Student: The target is an Nmd3 N-terminal domain-containing protein from Actinomycetota: MKICPSCYAVNNGQKWDFDEKAREKLMKGNGWEKHLCPGCERVARGQVDGVVHLRGDFLDTHKEEAKNLIRSVAKKKLHKNIAARIYHIEEKNGEMVIETTDRVLAERLGKEFEKAFSGHLDIKWQHDSDFARVYWTRD

The starting minibinder is: GPLEKALKILDSPEFSDKDEAWMRDKVKKRMEKLAAKSEEAKKIVLKLVEELKAHYKELRKKTDNPALIKNAAFVHYIVILDRIDKAEEELKKQ

A model of the two together, with the target as the first chain:
């Protein structure tokens, strides 16, 4: 049994998940060890596998809806893949930039923005690497 | 009051990054809305805040890496919003 000291995810030998009751019970005993989960390992080493650029006049007037969508996508991916993290979010120069520890999360963010808000989506994959740049724009 | 004092943990430096303030503010609003429903709901919110506070106290003992601290905050906001949603559902069944 392992507990991530950074995010408190628990590993039962098969998968990492968030279970506050299991964590609390384990922490009172000594049948567990500290171990960074795969997501926190990626964060600790600065592993960015995707960058999402969100731009346009629509974004400027619908920021709450955009932020809710980012949260929803991040939550869903986190439950499916503990390694898929938002590493950094920045609003700069009229755009929102999201760095992720997982290429597929970055792609999903772009696809969900196109689905929810239309606009223009462009995904550029790095040749021979597990990295993507995602651009979504709507004026 | 006691709720306002407890919620001040979300104003500490590891939660104050402007790029993640929208997540913190969303969690604060949801906690305040839940706590206003009843004394039972207020106890649930105070427990959530105490758990968050205890976690970050322990995390700060183990690492100075700002990326890990910031990521832990972001993950916990997502998890806490889920727990708030579930608590609201359970209270409506009463």
């Amino acid at each position: 049994m392992k507990i991530c000291p950074s995010c408190y995810a628990v590993n039962n030998g098969q998968k990492w998940d968030f279970d506050e009751k299991a964590r609390e019970k384990l922490m009172k005993g000594n049948g567990w060890e500290k171990h960074l989960c795969p997501g926190c390992e990626r964060v600790a080493r600065g592993q960015v596998d995707g960058v999402v650029h969100l731009r346009g006049d629509f974004l400027d007037t619908h920021k709450e809806e955009a932020k809710n969508l980012i949260r929803s996508v991040a939550k869903k991916k986190l439950h499916k893949n503990i390694a898929a993290r938002i590493y950094h979010i920045e609003e700069k120069n009229g755009e929102m930039v999201i760095e992720t520890t997982d290429r597929v999360l970055a792609e999903r963010l772009g696809k969900e923005f196109e689905k929810a808000f239309s606009g223009h989506l462009d995904i550029k994959w790095q040749h021979d690497s597990d990295f993507a740049r995602v651009y979504w724009t709507r004026d | 009051g006691p709720l306002e004092k407890a919620l001040k943990i979300l104003d500490s430096p590891e939660f104050s990054d402007k790029d993640e303030a929208w997540m913190r503010d969303k969690v604060k609003k949801r906690m305040e809305k839940l706590a206003a429903k009843s004394e039972e709901a207020k106890k649930i919110v105070l427990k959530l805040v105490e758990e968050l506070k205890a976690h970050y106290k322990e995390l700060r003992k183990k690492t100075d890496n700002p990326a890990l601290i910031k990521n832990a905050a972001f993950v916990h906001y997502i998890v806490i919003l889920d727990r708030i949603d579930k608590a609201e559902e359970e209270l409506k069944k009463q």

Tutor: Every structure here is computed, and every verdict on binding comes from a predicted score for the interface, not a measurement.

Student: What does M to L at position 23 do? The binder's M23, in helix 2, rests against the target's R71.

Tutor: The design scores level with the start, which remains the current lead. Leucine keeps the contact, so either nonpolar side chain seems able to cover the arginine's hydrocarbon stem.

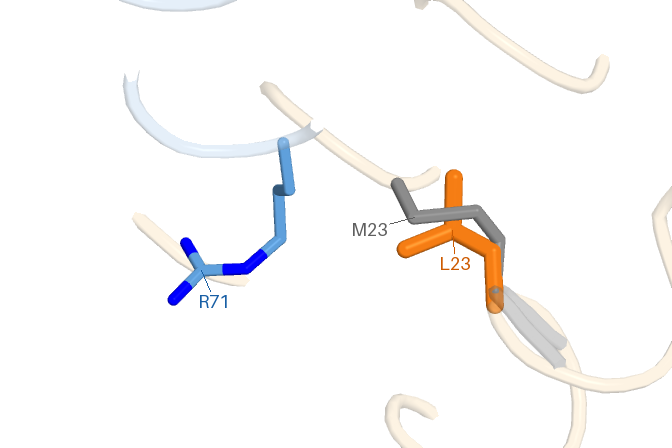
M to L at position 23 beside the target's R71, with the old side chain gray, the new one orange and target residues blue. Dashes in these pictures mark polar contacts in a single prediction; some don't hold up in repeat predictions, and the text doesn't count them.

Student: In helix 4, the binder's R83 forms a salt bridge with the target's E20. How about R to N at position 83?

Tutor: Predicted binding is about the same, so it is not kept. Asparagine hydrogen-bonds to E20 instead, suggesting that a neutral polar partner is enough.

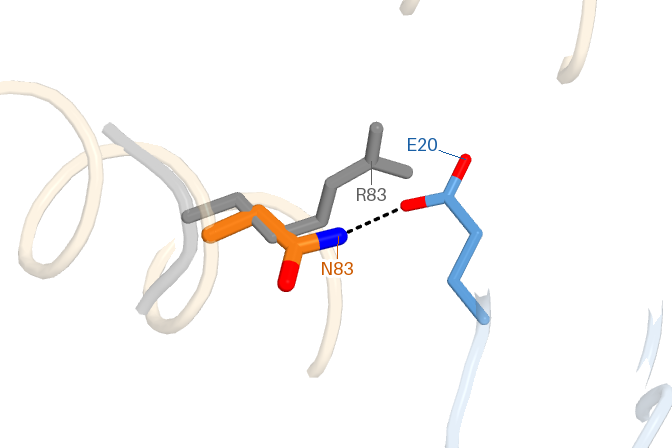
R to N at position 83, with the target's E20.

Student: And L to F at position 68? That leucine sits against C40, V43 and A44 on a target helix.

Tutor: This design is predicted to bind worse. The ring reaches the target's S6 and L36 but leaves V43, while the binder's H55 and L59 lose contacts with the target's S6–C7 loop. Its bulk probably disturbs the neighboring fit.

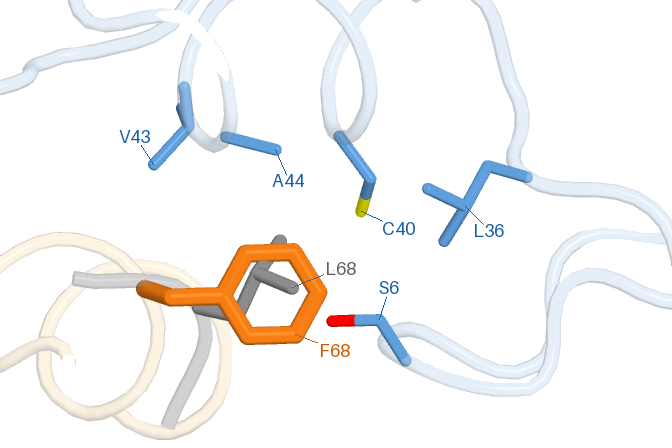
L to F at position 68, among the target's S6, L36, C40, V43 and A44.

Student: Take K to Q at position 26 with K to E at position 33. The binder's K26 lies against the target's R71, positive beside positive, and K33 has no lasting contact.

Tutor: The score hardly moves, and the current lead stands. Q26 hydrogen-bonds to the target's N68, and E33 stays clear. Relief from repulsion may be offset by lost packing on R71.

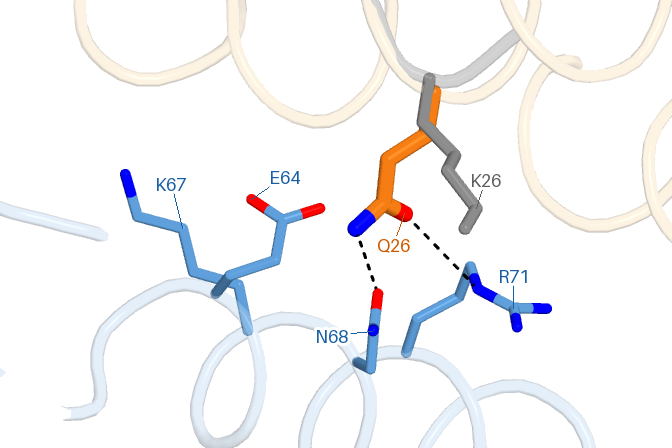
K to Q at position 26, near the target's E64, K67, N68 and R71.

Student: What about A to V at position 67 with K to L at position 70? The alanine grazes the target's V43 and Y87, and the lysine hydrogen-bonds to its H88.

Tutor: Together they score below the current lead. V67 settles against V43 and Y87, but L70 finds no partner. Losing the hydrogen bond could be the cost, though the substitutions cannot be separated.

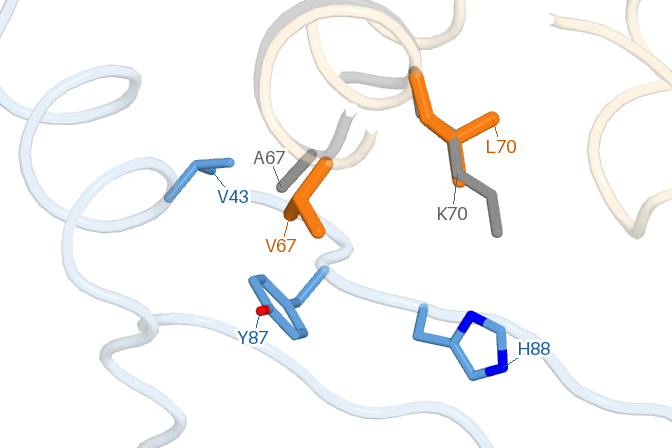
A to V at position 67 and K to L at position 70, with the target's V43, Y87 and H88.

Student: In helix 3, the binder's H55 touches the target's C7 and Y8 and hydrogen-bonds to the S6 backbone. What of H to N at position 55?

Tutor: It makes no real difference to predicted binding and is set aside. N55 keeps only Y8, but the binder's H76 takes over the S6 and C7 contacts, which may compensate.

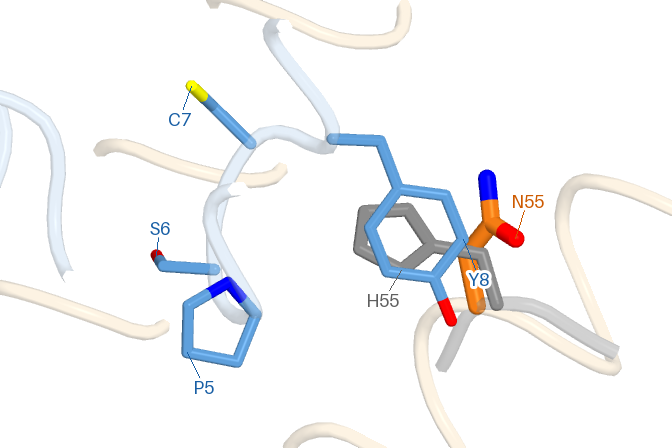
H to N at position 55, beside the target's P5, S6, C7 and Y8.

Student: And L to I at position 59, where leucine leans on the target's S6?

Tutor: The two score about equally, so leucine stays. Isoleucine, similarly large and nonpolar, still covers S6, and gains and losses elsewhere appear to balance.

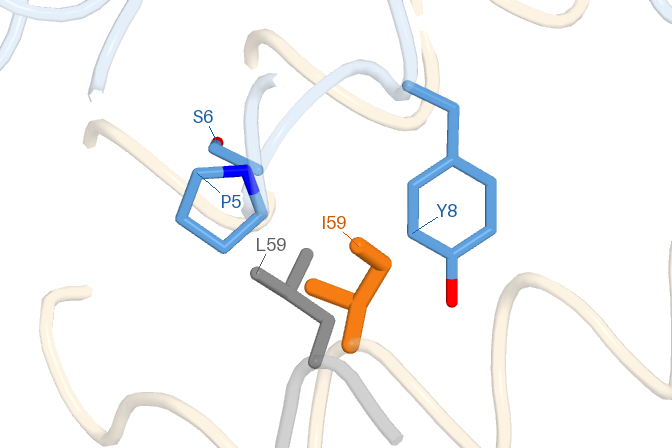
L to I at position 59, with the target's P5, S6 and Y8.

Student: The binder's L52, also in helix 3, makes no consistent contact with the target. What happens with L to Y at position 52?

Tutor: That design is predicted to bind better and becomes the current lead. Tyrosine has no stable target contact either. Elsewhere, the binder's W22 and N71 gain hydrogen bonds involving the backbone, to the target's R71 and I86 respectively, and its F74 meets the target's A74. The effect may be indirect, through how the binder's helices sit.

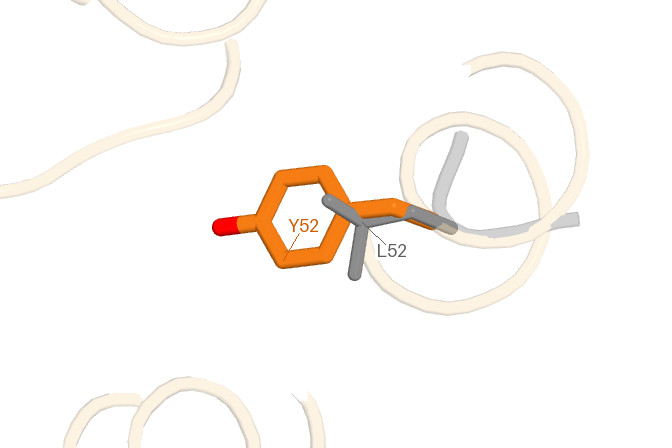
L to Y at position 52, with no target residue close enough to draw.

Student: With Y52 in place, the binder's K70 only brushes the target's H88. How does K to Y at position 70 fare?

Tutor: It scores below the current lead. The ring merely skims the target's Y87 and I89, and those new hydrogen bonds from W22 and N71 disappear. Like leucine, tyrosine may be a poor stand-in for a flexible, polar lysine beside this strand.

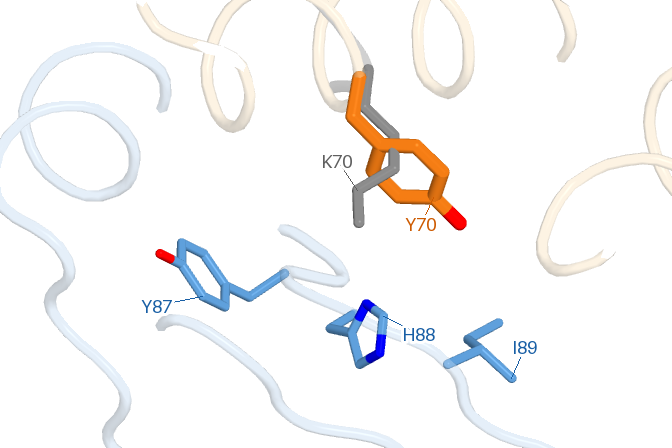
K to Y at position 70, alongside the target's Y87, H88 and I89.

Student: Consider E to H at position 51 with E to R at position 58. The binder's E51 is near the target's like-charged E20 and E24, while E58 just reaches its Y8.

Tutor: Predicted binding is far worse. H51 hydrogen-bonds to the target's R23 and R58 still only grazes Y8, while the binder's H55, N71 and F74 each lose contact with a partner. These changes don't readily explain so large a drop, and neither substitution can be singled out.

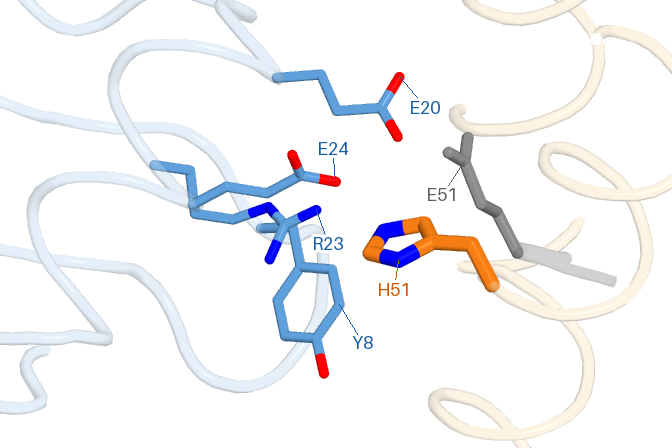
E to H at position 51, near the target's Y8, E20, R23 and E24.

Student: What about H to M at position 55 with V to L at position 79? The histidine engages the target's S6, C7 and Y8, and the valine touches its F18.

Tutor: This pair scores above the current lead and is carried forward. M55 lies on Y8, L79 stays on F18, and the binder's H76 now bonds to the S6 backbone and contacts C7 and Y8. Both new side chains plausibly suit their aromatic partners. H76 also stepped in with N55, without a gain, so that shift alone is unlikely to explain it.

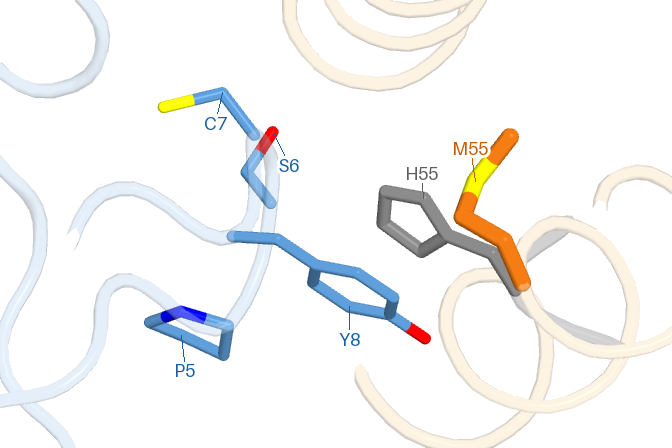
H to M at position 55, beside the target's P5, S6, C7 and Y8.

Student: The binder's I78 nestles against K75 and L78 on a target helix. What does I to W at position 78 give?

Tutor: A design predicted to bind worse. Tryptophan has the same partners, while the binder's F74 loses the target's A74. The large ring may crowd the helices without adding useful contact.

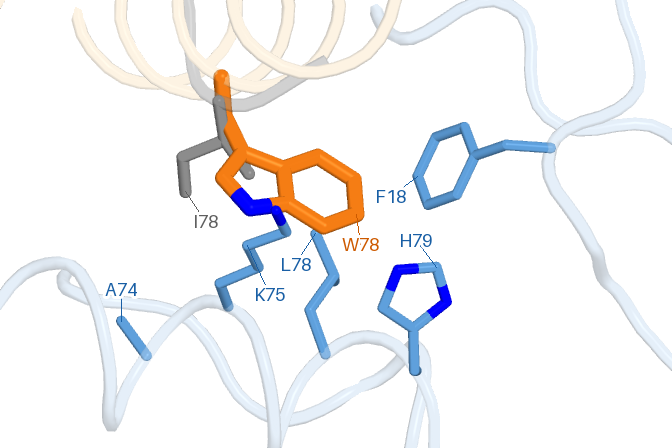
I to W at position 78, among the target's F18, A74, K75, L78 and H79.

Student: And L to A at position 59 with I to P at position 78? The old residues cover the target's S6, and its K75 and L78, respectively.

Tutor: The score falls far below the current lead's. A59 hardly reaches the target's P5 and S6, and P78 hardly reaches K75. Both sites lose packing, and proline, lacking a backbone NH, probably also distorts helix 4.

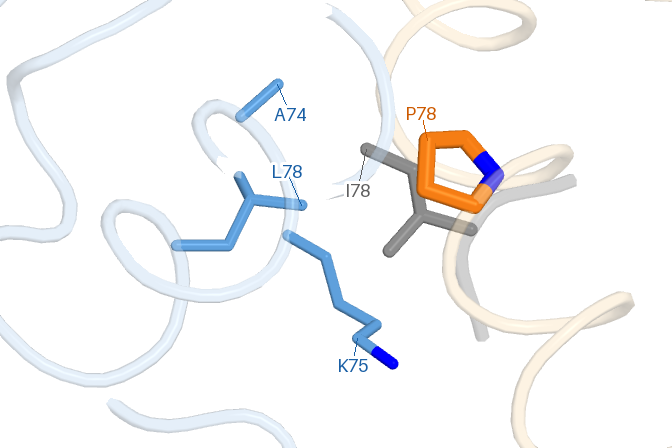
I to P at position 78, with the target's A74, K75 and L78.

Student: The binder's V75 sits among the target's C7, F18 and R85. How about V to R at position 75?

Tutor: It is predicted to bind far worse. No reliable arrangement of the complex emerges, so the new contacts are unknown. A long, positive side chain presumably fits badly in a snug, largely nonpolar site beside another arginine.

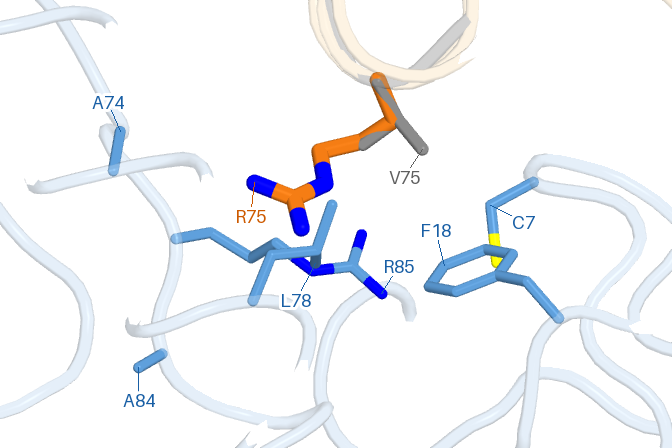
V to R at position 75, laid onto the earlier design's pose, with the target's C7, F18, A74, L78, A84 and R85.

Student: What does L to T at position 59 do to leucine's contact with the target's S6?

Tutor: The design scores below the current lead. Threonine hydrogen-bonds to the S6 backbone, while the binder's H76 moves its bond from there to C7. Since isoleucine was tolerated, this position seems to favor nonpolar bulk over a hydrogen bond.

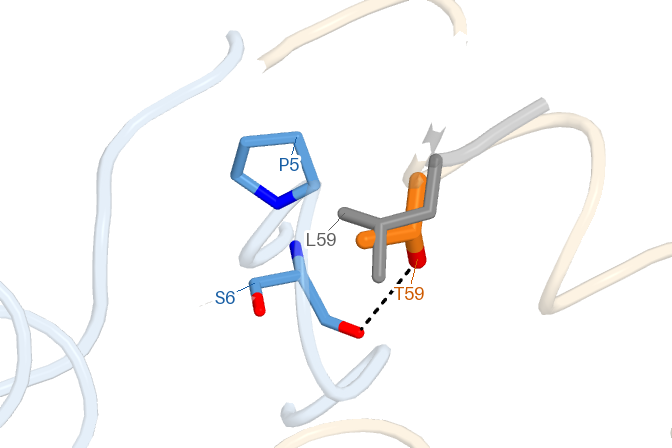
L to T at position 59, next to the target's P5 and S6.

Student: And A to G at position 67? In the current lead, that alanine touches the target's Y87.

Tutor: Predicted binding is essentially unchanged, and alanine is retained. Glycine leaves Y87 and only grazes the target's V43, so the methyl group probably contributes little.

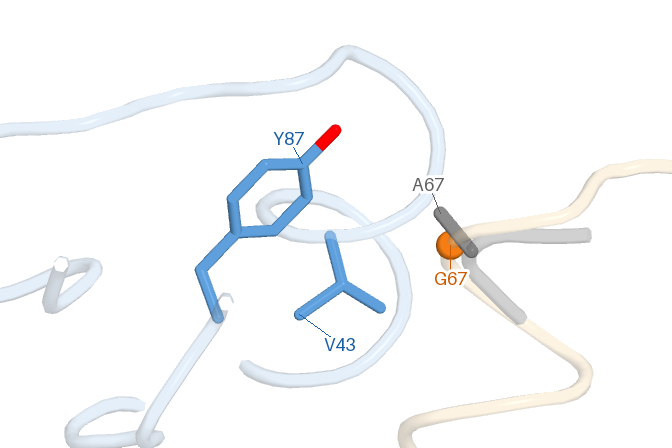
A to G at position 67, with the target's V43 and Y87.

Student: Take L to A at position 59 with N to T at position 65. The leucine covers the target's S6, and the asparagine, in a binder loop, brushes its A44.

Tutor: This combination is predicted to bind worse. A59 scarcely meets the target's P5 and S6, T65 has no regular partner, and the binder's K70 loses its bond to the target's H88. That fits a need for bulk at 59, though T65 may share the blame. The drop is smaller than when A59 came with P78, hinting that proline did additional harm.

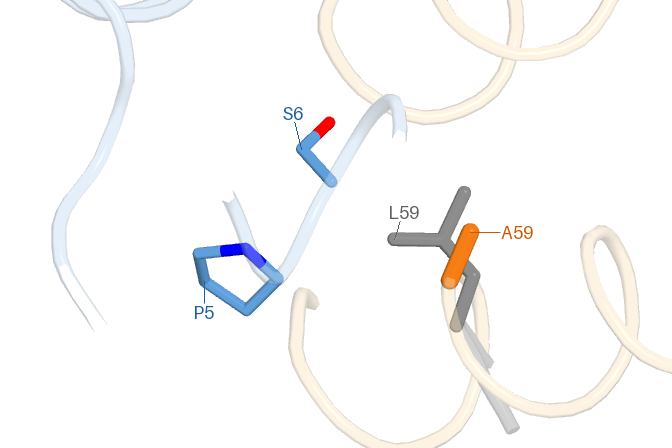
L to A at position 59, next to the target's P5 and S6.

Student: In helix 4, the binder's F74 presses on the target's A74 and I86. What about F to I at position 74?

Tutor: It scores above the current lead and takes its place. Isoleucine has no persistent target contact, but the binder's W22 now reaches I86 and its V75 reaches the target's L78. Removing the ring may let these neighbors settle in.

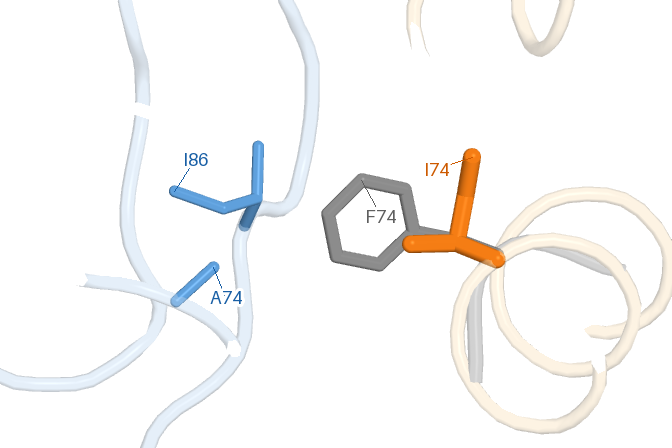
F to I at position 74, with the target's A74 and I86.

Student: Which design is best overall?

Tutor: The one carrying L to Y at position 52, H to M at position 55, F to I at position 74 and V to L at position 79. It is predicted to bind far better than the start, with a confidently modelled interface: GPLEKALKILDSPEFSDKDEAWMRDKVKKRMEKLAAKSEEAKKIVLKLVEEYKAMYKELRKKTDNPALIKNAAIVHYILILDRIDKAEEELKKQ

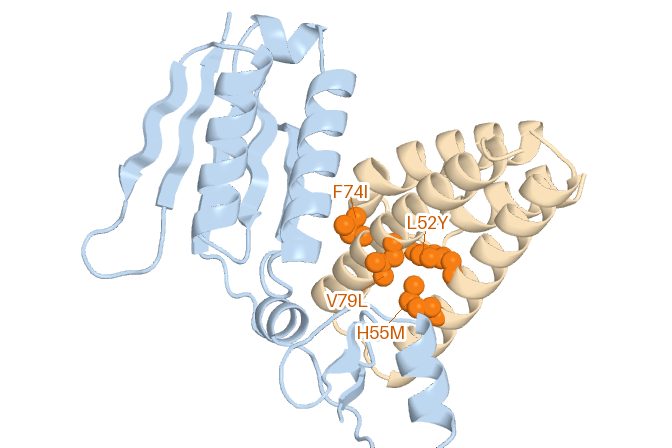
The final complex, with the target pale blue, the binder pale orange and side chains that differ from the start as orange spheres.

Student: So what does this target want from a binder?

Tutor: The predictions favor moderately sized nonpolar side chains along helix 4: L68 against the target's S6 and C40, V75 among its C7, F18 and R85, I78 against its K75 and L78, and L79 on its F18. From helix 3, they favor leucine or isoleucine at 59 over the target's S6, with M55 on its Y8, although M55 and L79 are supported only as a pair. Y52 and I74 seem to help indirectly.

In the modelled complex, the binder's W22 covers the target's I70, R71, I86 and I89. Polar residues complete the fit: the binder's K70 bonds to the target's Y87 and H88, N71 to its R85, and H76 to its S6 backbone, while D82 and D85 pair with its K75. Apart from K70, none of these was varied. Binder positions 23, 26, 67 and 83 tolerate some change.

The predictions argue against large rings at 68, 70 and 78, small side chains at 59, and especially arginine at 75, H51 combined with R58, and probably proline within helix 4.